# Mutating a minibinder against the ancillary SecYEG translocon subunit

The target is the ancillary SecYEG translocon subunit from Gammaproteobacteria.

Target sequence: MDYETEEQQLEAIKKWWKENSSTVVMGIAVGVASIFGWQFYQTDSINHTEQASVLYEQVLIQSENPSKINDQLASVNQLEAEFKDTPYASLSALIIAKQHIAAGQDDKAQQQYQWVIENANQDELKYLAKIRLSRLLLTNQQHDKALVLLNETYPENFNAMVMELKGDVLSTQGNKAEAKKAYLEALSFSKSPNRWLQLKIDDIGGSAVDSKASTGTEPSA

Starting binder sequence: SEEEEARELARALREMVPGGGAADDPARRAVLKEYLRRLVRLERKRPDPPPDFRDALILAAMYLF

This is the structural model for those sequences.
């Protein structure tokens, strides 16, 4: 039996450990801390989004009751202050903006749309807020400001909404030919039947010229 | 599974959202809000919610808000 060879191997390991153990322990400690640090970071990110989703659900449920606007506003303020990186902050701002409009508080609704435009992490929510602000501007007869927003470039999935609203602005300005063109473009982007848009087109397309030509008399010398 | 339920719910949301300019329908809005609430609950604890979830949130917002 070769116990000396075995014992010599054990003594070499023990000596190596005495000489290198602080380096090995530190390497293991750094590795463990990195793994736990990464796991803690991932867990904290999930909990952050989860908290935002709970606040969002409360705002969504309370949106059915106009008397709860102050409770909703508290949740929206918290979402905006602490959770603006999540889509829930911007979605909640859109909800409260609609409530402000229903309460006749257009200036507060505009502030919320502007907040989303400036702060949303998700480009789609910025585009939606611009479209909603354009509608509010149209309602307040600020047509040129509405058109500035609507003339920006939007992704294709917003084009139906943008072109319909552009048609609404042009129609209100009395520019029926361009309004009809905008509505027809909106219809071409629609992925489902849109009877309301067709009614708007028909309303403009009801040409007085054809009716006038069929019944009109023109006095000429 | 919860993943399958979420996918079906997101699909149902997409199918219920009418094209732009649709008349406001309180019954459809109420159903859409309930489906949206359920979808948010299903995805609440998932570490990496799918792109379909974000798309469903935005699509519902385009009609509801």
């Amino acid at each position: 039996m070769d116990y000396e060879t075995e014992e010599q191997q054990l003594e070499a390991i023990k000596k190596w450990w005495k000489e290198n153990s602080s380096t090995v322990v530190m390497g293991i400690a750094v590795g463990v801390a990195s793994i736990f640090g990464w796991q803690f970071y991932q867990t904290d990110s999930i909990n952050h989004t989860e908290q935002a989703s709970v606040l969002y659900e409360q705002v969504l449920i309370q949106s059915e009751n106009p008397s709860k606007i102050n409770d909703q506003l508290a949740s929206v303020n918290q979402l905006e202050a602490e959770f603006k990186d999540t889509p829930y902050a911007s979605l909640s701002a859109l909800i409260i903006a609609k409530q402000h409009i229903a309460a006749g508080q257009d200036d507060k609704a505009q502030q919320q749309y502007q907040w989303v435009i400036e702060n949303a992490n998700q480009d789609e929510l910025k585009y939606l807020a611009k479209i909603r602000l354009s509608r509010l501007l149209l309602t307040n007869q600020q047509h040129d400001k509405a058109l500035v927003l609507l003339n920006e470039t939007y992704p294709e999935n917003f084009n139906a909404m943008v072109m319909e609203l552009k048609g609404d602005v042009l129609s209100t300005q009395g520019n029926k030919a361009e309004a009809k063109k905008a509505y027809l473009e909106a219809l071409s982007f629609s992925k489902s039947p849109n009877r309301w848009l067709q009614l708007k087109i028909d309303d403009i397309g009801g040409s007085a010229v054809d009716s006038k030509a069929s019944t009109g008399t023109e006095p000429s010398a | 599974s919860e993943e399958e339920e979420a996918r079906e719910l997101a699909r149902a949301l997409r199918e219920m959202v009418p094209g732009g300019g649709a008349a406001d329908d309180p019954a459809r809005r109420a159903v859409l809000k309930e489906y949206l609430r359920r979808l948010v609950r299903l995805e609440r604890k998932r570490p990496d919610p799918p792109p379909d979830f974000r798309d469903a949130l935005i699509l519902a917002a385009m009609y509801l808000f």

All structures and binding effects here are computed predictions, not experimental measurements.

## Step 1: K45D/I58L/Y63R

In silico, the affinity of the K45D/I58L/Y63R variant falls far below that of the parent sequence, the best design so far. In the parent, binder Lys45 rests against target Glu50, binder Ile58 against target Glu124 and Leu125, and binder Tyr63 has no lasting contact. The variant cannot be placed reliably on the target. An aspartate beside Glu50 could be repelled, but the three effects cannot be separated. The parent stays.

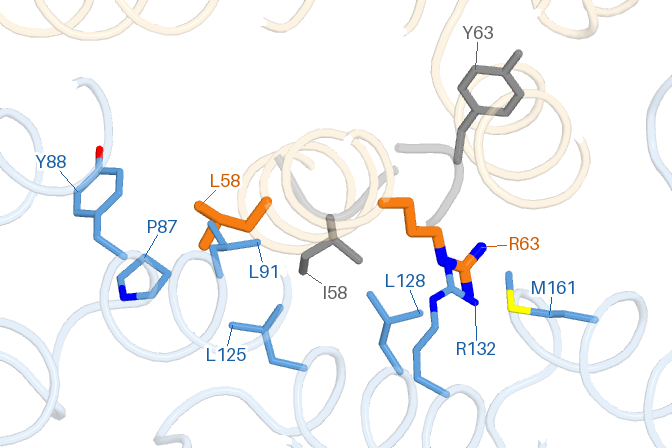
I58L and Y63R overlaid on the earlier pose near target Leu91, Leu125, Leu128 and Arg132, with old side chains gray, new ones orange and target residues blue. Here and below, any dashes link polar atoms that lie close in one sampled model; some don't hold up in repeat predictions, and the text doesn't count them.

## Step 2: G20L

Once G20L is introduced, the predicted interaction with the target persists essentially unaltered. Binder Gly20, in a loop, makes a backbone hydrogen bond to target Asn194; the leucine instead lies against target Ala160 and Met161. The new nonpolar contact may simply offset the lost bond. Gly20 is retained.

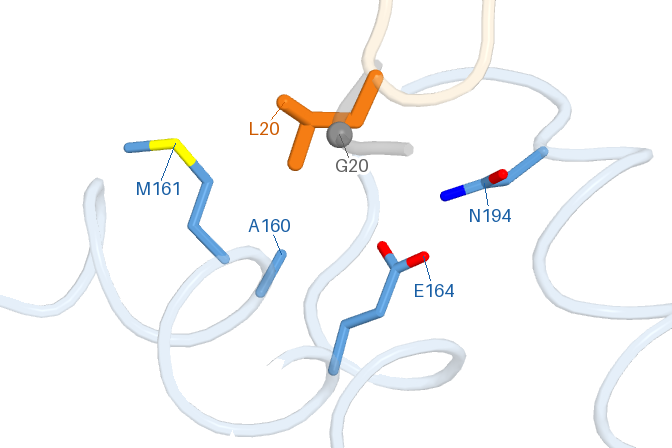
G20L with target Ala160, Met161, Glu164 and Asn194.

## Step 3: L64P

With L64P, the binder's modelled hold on the target loosens. At the end of binder helix 3, the backbone of Leu64 hydrogen-bonds to target Lys98, whereas proline only leans against that residue. Binder Phe65 also loses its backbone bond to target Arg132, and a new salt bridge from binder Lys33 to target Glu64 does not compensate. Proline's rigid ring probably shifts the end of the chain away from its partners. The mutation is dropped.

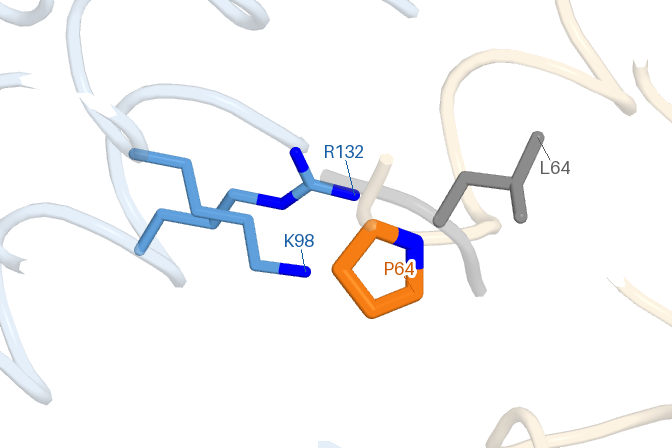
L64P with target Lys98 and Arg132.

## Step 4: G21D/L57V/M62E

The combination G21D/L57V/M62E is predicted to make the hold much looser. Binder Gly21 only grazes the target, but in helix 3, Leu57 meets target Leu91, and Met62 sits against target Leu128, Phe158 and Met161 while its backbone bonds to Arg132. No dependable binding arrangement emerges for the variant. Putting a charge into the oily site of Met62 is a plausible cause, though it is not isolated here. The parent stands.

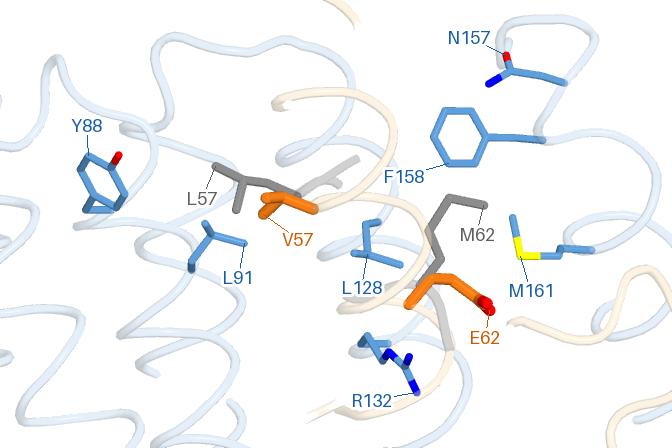
M62E and L57V with target residues including Leu91, Leu128, Phe158 and Met161.

## Step 5: G21D

With G21D alone in place, the binder is predicted to underperform the parent sequence. The loop glycine brushes target Glu164, Asn194 and Trp196, and the aspartate just as lightly brushes the latter two. Elsewhere, binder Arg44 no longer presses against target Ser53. These small shifts do not clearly explain the decline, which is milder than that of the triple mutant. Gly21 stays.

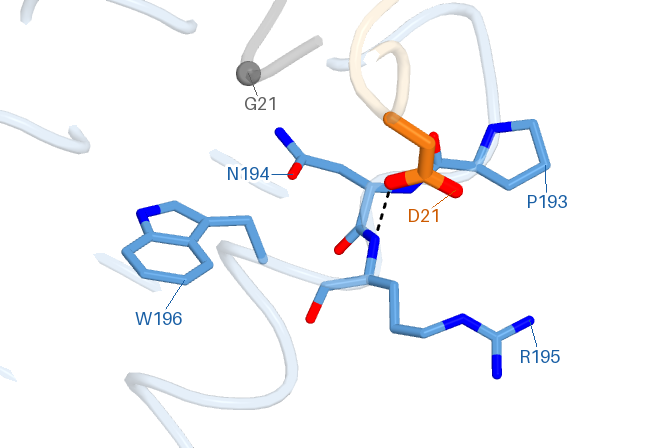
G21D near target Asn194, Arg195 and Trp196, with the old binder overlaid on the new pose.

## Step 6: R44Q

The computed affinity of the R44Q variant drops sharply relative to the parent sequence. Arg44, in binder helix 2, lies along target Glu50, Ser53 and Val54, hydrogen-bonds to the side chain and backbone of Ser53, and forms a salt bridge with Glu57. With glutamine, the binder's position on the target becomes uncertain. Shorter and uncharged, glutamine presumably cannot sustain this network, so the arginine remains.

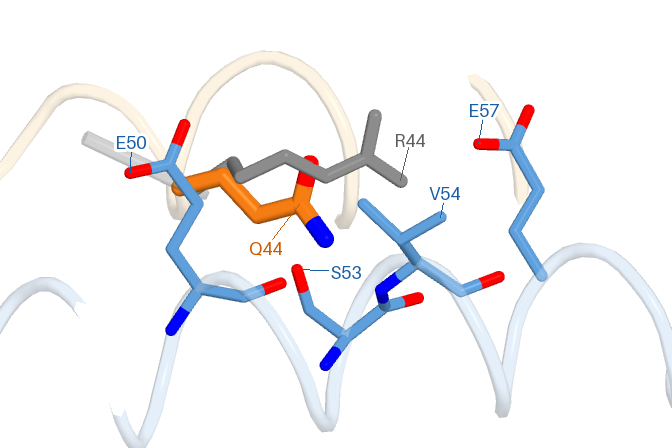
R44Q overlaid on the earlier pose, with target Glu50, Ser53, Val54 and Glu57.

## Step 7: I58T

After I58T is introduced, the modelled interaction is about as strong as before. The smaller, more polar threonine in binder helix 3 keeps isoleucine's contact with target Glu124 but loses Leu125. Meanwhile, binder Lys45 gains a salt bridge to target Glu50, which may balance the loss. The parent keeps Ile58.

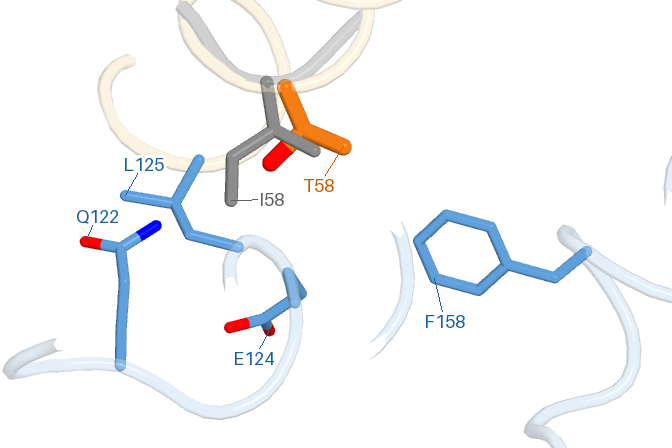
I58T with target Gln122, Glu124, Leu125 and Phe158.

## Step 8: K33H/R41H/P47F

With K33H/R41H/P47F, the predicted hold loosens greatly. In the parent, binder Lys33 hydrogen-bonds to target Ser63, binder Arg41 forms a salt bridge with target Glu57, and binder Pro47, in the loop after helix 2, touches target Ile46. The variant yields no trustworthy complex. Histidine, short and mostly neutral, is a poor substitute in a salt bridge, and losing proline may reshape the loop, but neither cause is tested alone. All three mutations are discarded.

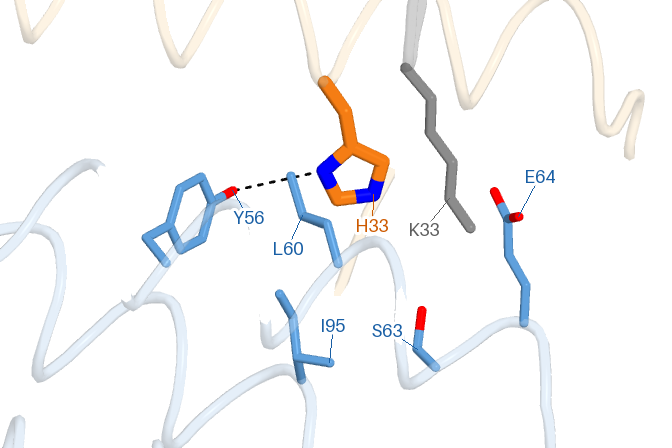
K33H with target residues including Leu60, Ser63 and Glu64.

## Step 9: R44T/P47N/F53E

The expected effect of R44T/P47N/F53E is a far looser hold. These mutations replace the binder's Arg44, its Pro47 beside target Ile46, and its Phe53 against target Tyr88, and the variant has no well-defined placement. Given step 6, losing the arginine could be enough, although exchanging an aromatic ring for a charge may add to the damage. The parent is unchanged.

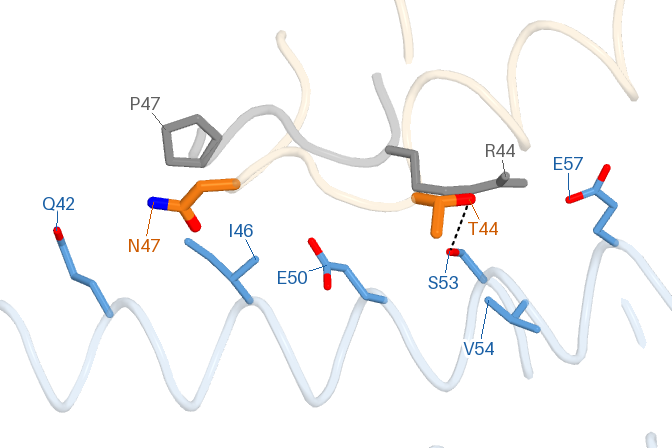
R44T and P47N with target residues including Ile46, Glu50, Ser53 and Glu57.

## Step 10: D52E

Carrying D52E, the binder outperforms the parent sequence in the prediction. Neither residue at this position in binder helix 3 touches the target consistently, so contacts do not explain the gain. Glutamate generally suits helices better than aspartate and may steady this one. D52E is carried forward into the new parent.

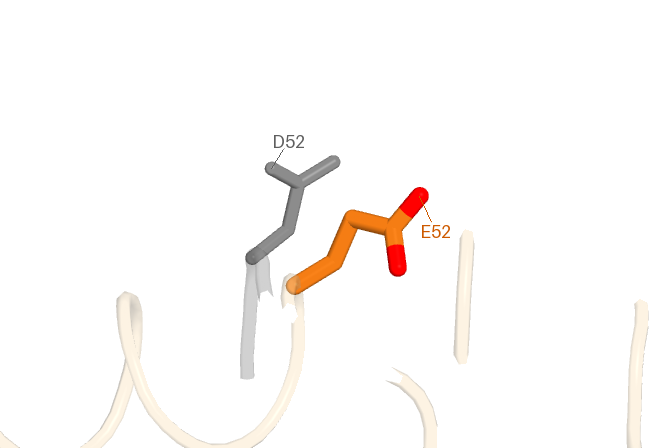
D52E, with no target residue close enough to be drawn.

## Step 11: F53L

In silico, the F53L variant's affinity declines relative to the new parent. Binder Phe53 now only skims target Tyr88, and leucine makes no persistent contact. Binder Arg37 shifts its packing from target Glu57 to Leu60, and binder Lys45 moves off target Glu50. These changes on helix 2 suggest that the ring helps position the binder's helices. Phe53 is kept.

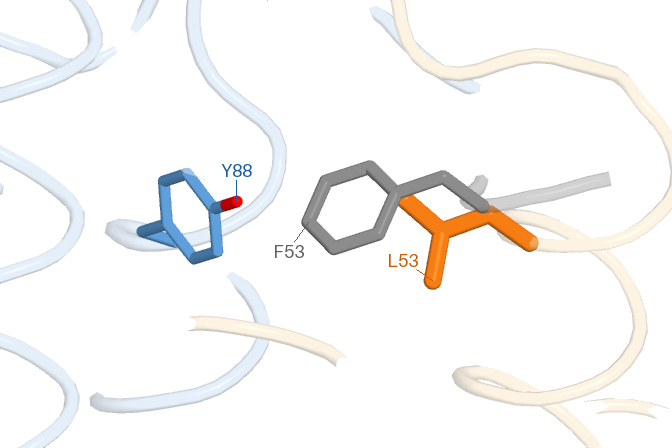
F53L with target Tyr88.

## Step 12: K33F/L57N/A61V

Once K33F/L57N/A61V is introduced, the predicted interaction strengthens. Binder Lys33 has only marginal contacts in this parent, while phenylalanine settles against target Leu60 and Glu64. Binder Asn57 preserves leucine's contact with target Leu91 and adds a hydrogen bond to Tyr56. Binder Val61 nestles against target Leu91 and Ile95, where alanine hardly reaches the surface.

Elsewhere, binder Glu43 gains a hydrogen bond to target Tyr88, and binder Phe65 gains contact with target Ser63 and a backbone bond to Lys98. Binder Arg29 is no longer close to the like-charged target Lys98, while binder Arg37 and Lys45 lose their packing against target Glu57 and Glu50, respectively. Fuller coverage of a nonpolar surface, with a polar partner for the tyrosine, plausibly explains the gain, but no single mutation can be credited. All three enter the parent.

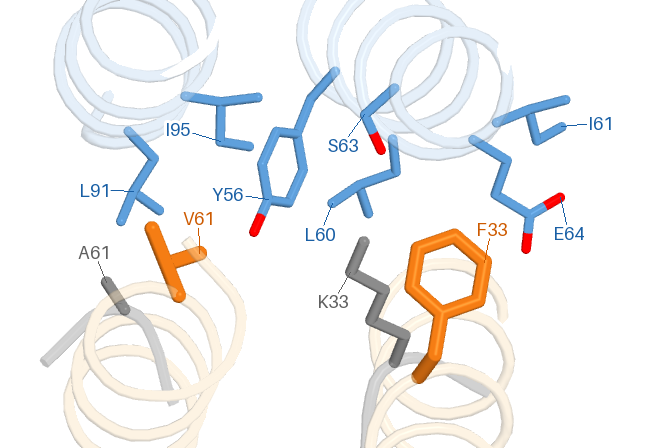
K33F and A61V with target residues including Leu60, Glu64, Leu91 and Ile95.

## Step 13: R44K/M62W/F65V

With R44K/M62W/F65V, the computed hold becomes much looser. Besides Arg44, this replaces binder Met62, against target Leu128 and Met161, and binder Phe65, against target Leu60, Ser63 and Ile95. The modelling finds no convincing fit for the variant. Lysine keeps the charge but lacks arginine's broad hydrogen-bonding group, tryptophan may crowd its site, and valine may leave a gap. Their shares are unknown, and none is adopted.

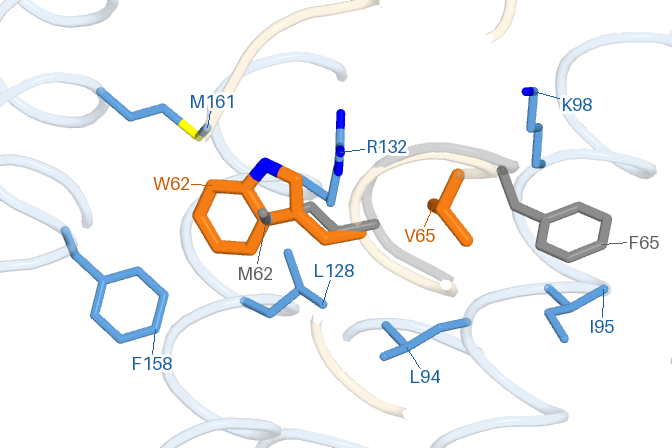
F65V and M62W with target residues including Ile95, Lys98, Leu128 and Met161.

## Step 14: G21D

In the current parent, G21D leaves the predicted hold neither tighter nor looser. Where binder Gly21 grazes target Asn194 and Trp196, the aspartate now lies against Asn194 and Arg195 and hydrogen-bonds to the Arg195 backbone. These contacts may offset whatever penalty appears in step 5, suggesting that the effect depends on the surrounding design. The glycine is retained.

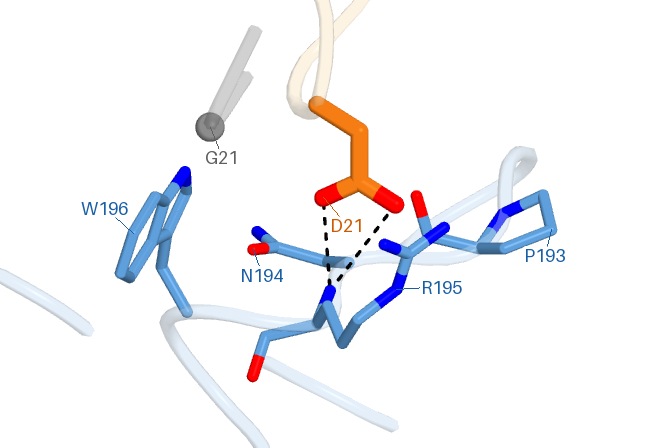
G21D with target Pro193, Asn194, Arg195 and Trp196.

## Step 15: R44A

With R44A in place, the binder is predicted to fall far short of the parent sequence. Alanine still touches target Glu50, but the contacts with Ser53 and Val54, the hydrogen bonding and the Glu57 salt bridge all disappear. As with glutamine, the likely problem is insufficient reach and no charge. Arg44 stays.

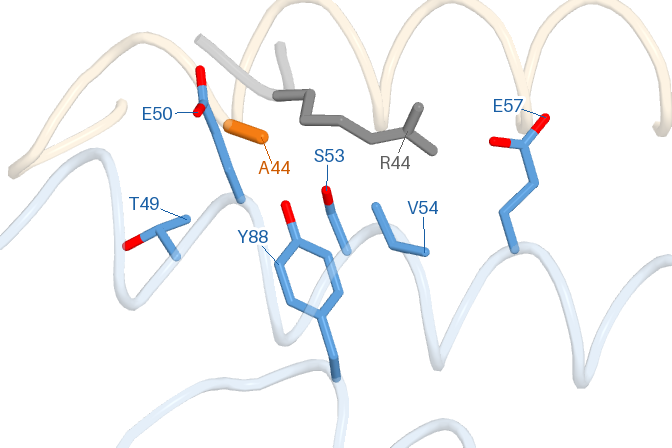
R44A with target residues including Glu50, Ser53, Val54 and Glu57.

## Step 16: R46M

The R46M variant's computed affinity improves over the parent sequence. Binder Arg46, in the loop after helix 2, brushes target Thr49, while methionine has no regular contact. Binder Arg54 gains contact with target Pro87, and binder Arg37 loses a salt bridge to target Glu57. These changes offer no clear explanation for the gain. R46M is kept.

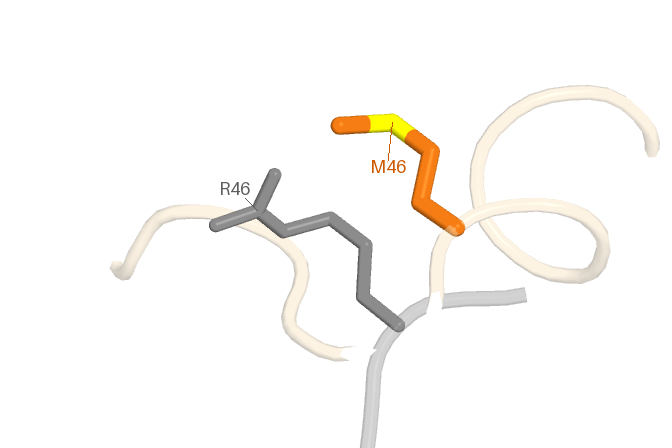
R46M, with no target residue near enough to be shown.

## The final design

The best design carries K33F/R46M/D52E/L57N/A61V. Its interface is modelled with confidence, and it is predicted to bind far better than the starting sequence.

Final binder sequence: SEEEEARELARALREMVPGGGAADDPARRAVLFEYLRRLVRLERKMPDPPPEFRDANILAVMYLF

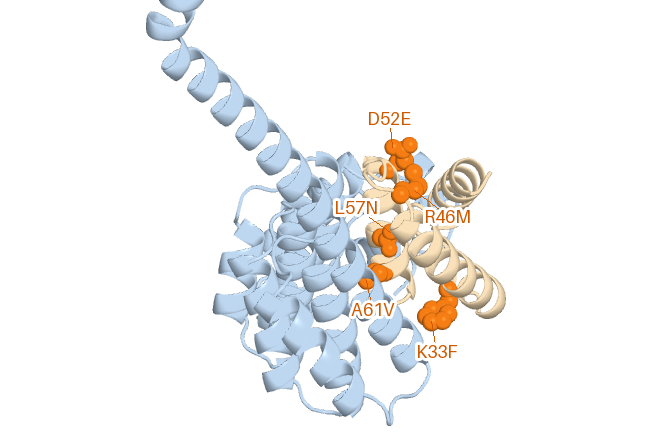
The final complex, with the target pale blue, the binder pale orange and side chains that differ from the start as orange spheres.

## What this target wants from a binder

The predictions most clearly favor arginine at binder position 44, reaching target Ser53 and Glu57, with binder Arg41 also pairing with Glu57. Every variant lacking Arg44 fares far worse, including both single substitutions.

They also favor nonpolar coverage of target Leu60, Leu91, Ile95 and Leu128, supplied by binder Phe33, Leu36, Val61, Met62 and Phe65, alongside hydrogen bonds from binder Asn57 and Glu43 to target Tyr56 and Tyr88. The evidence for Phe33, Asn57 and Val61 is joint, and Met62 and Phe65 are only ever changed in combinations.

Glutamate at binder position 52, methionine at 46 and phenylalanine rather than leucine at 53 are preferred despite little direct contact. Binder position 58 tolerates threonine, and new contacts from loop positions 20 and 21 bring no predicted gain. Beyond keeping Arg44, the predictions favor avoiding proline at binder position 64, where it appears to disturb the backbone bonds between the binder's tail and target Lys98 and Arg132.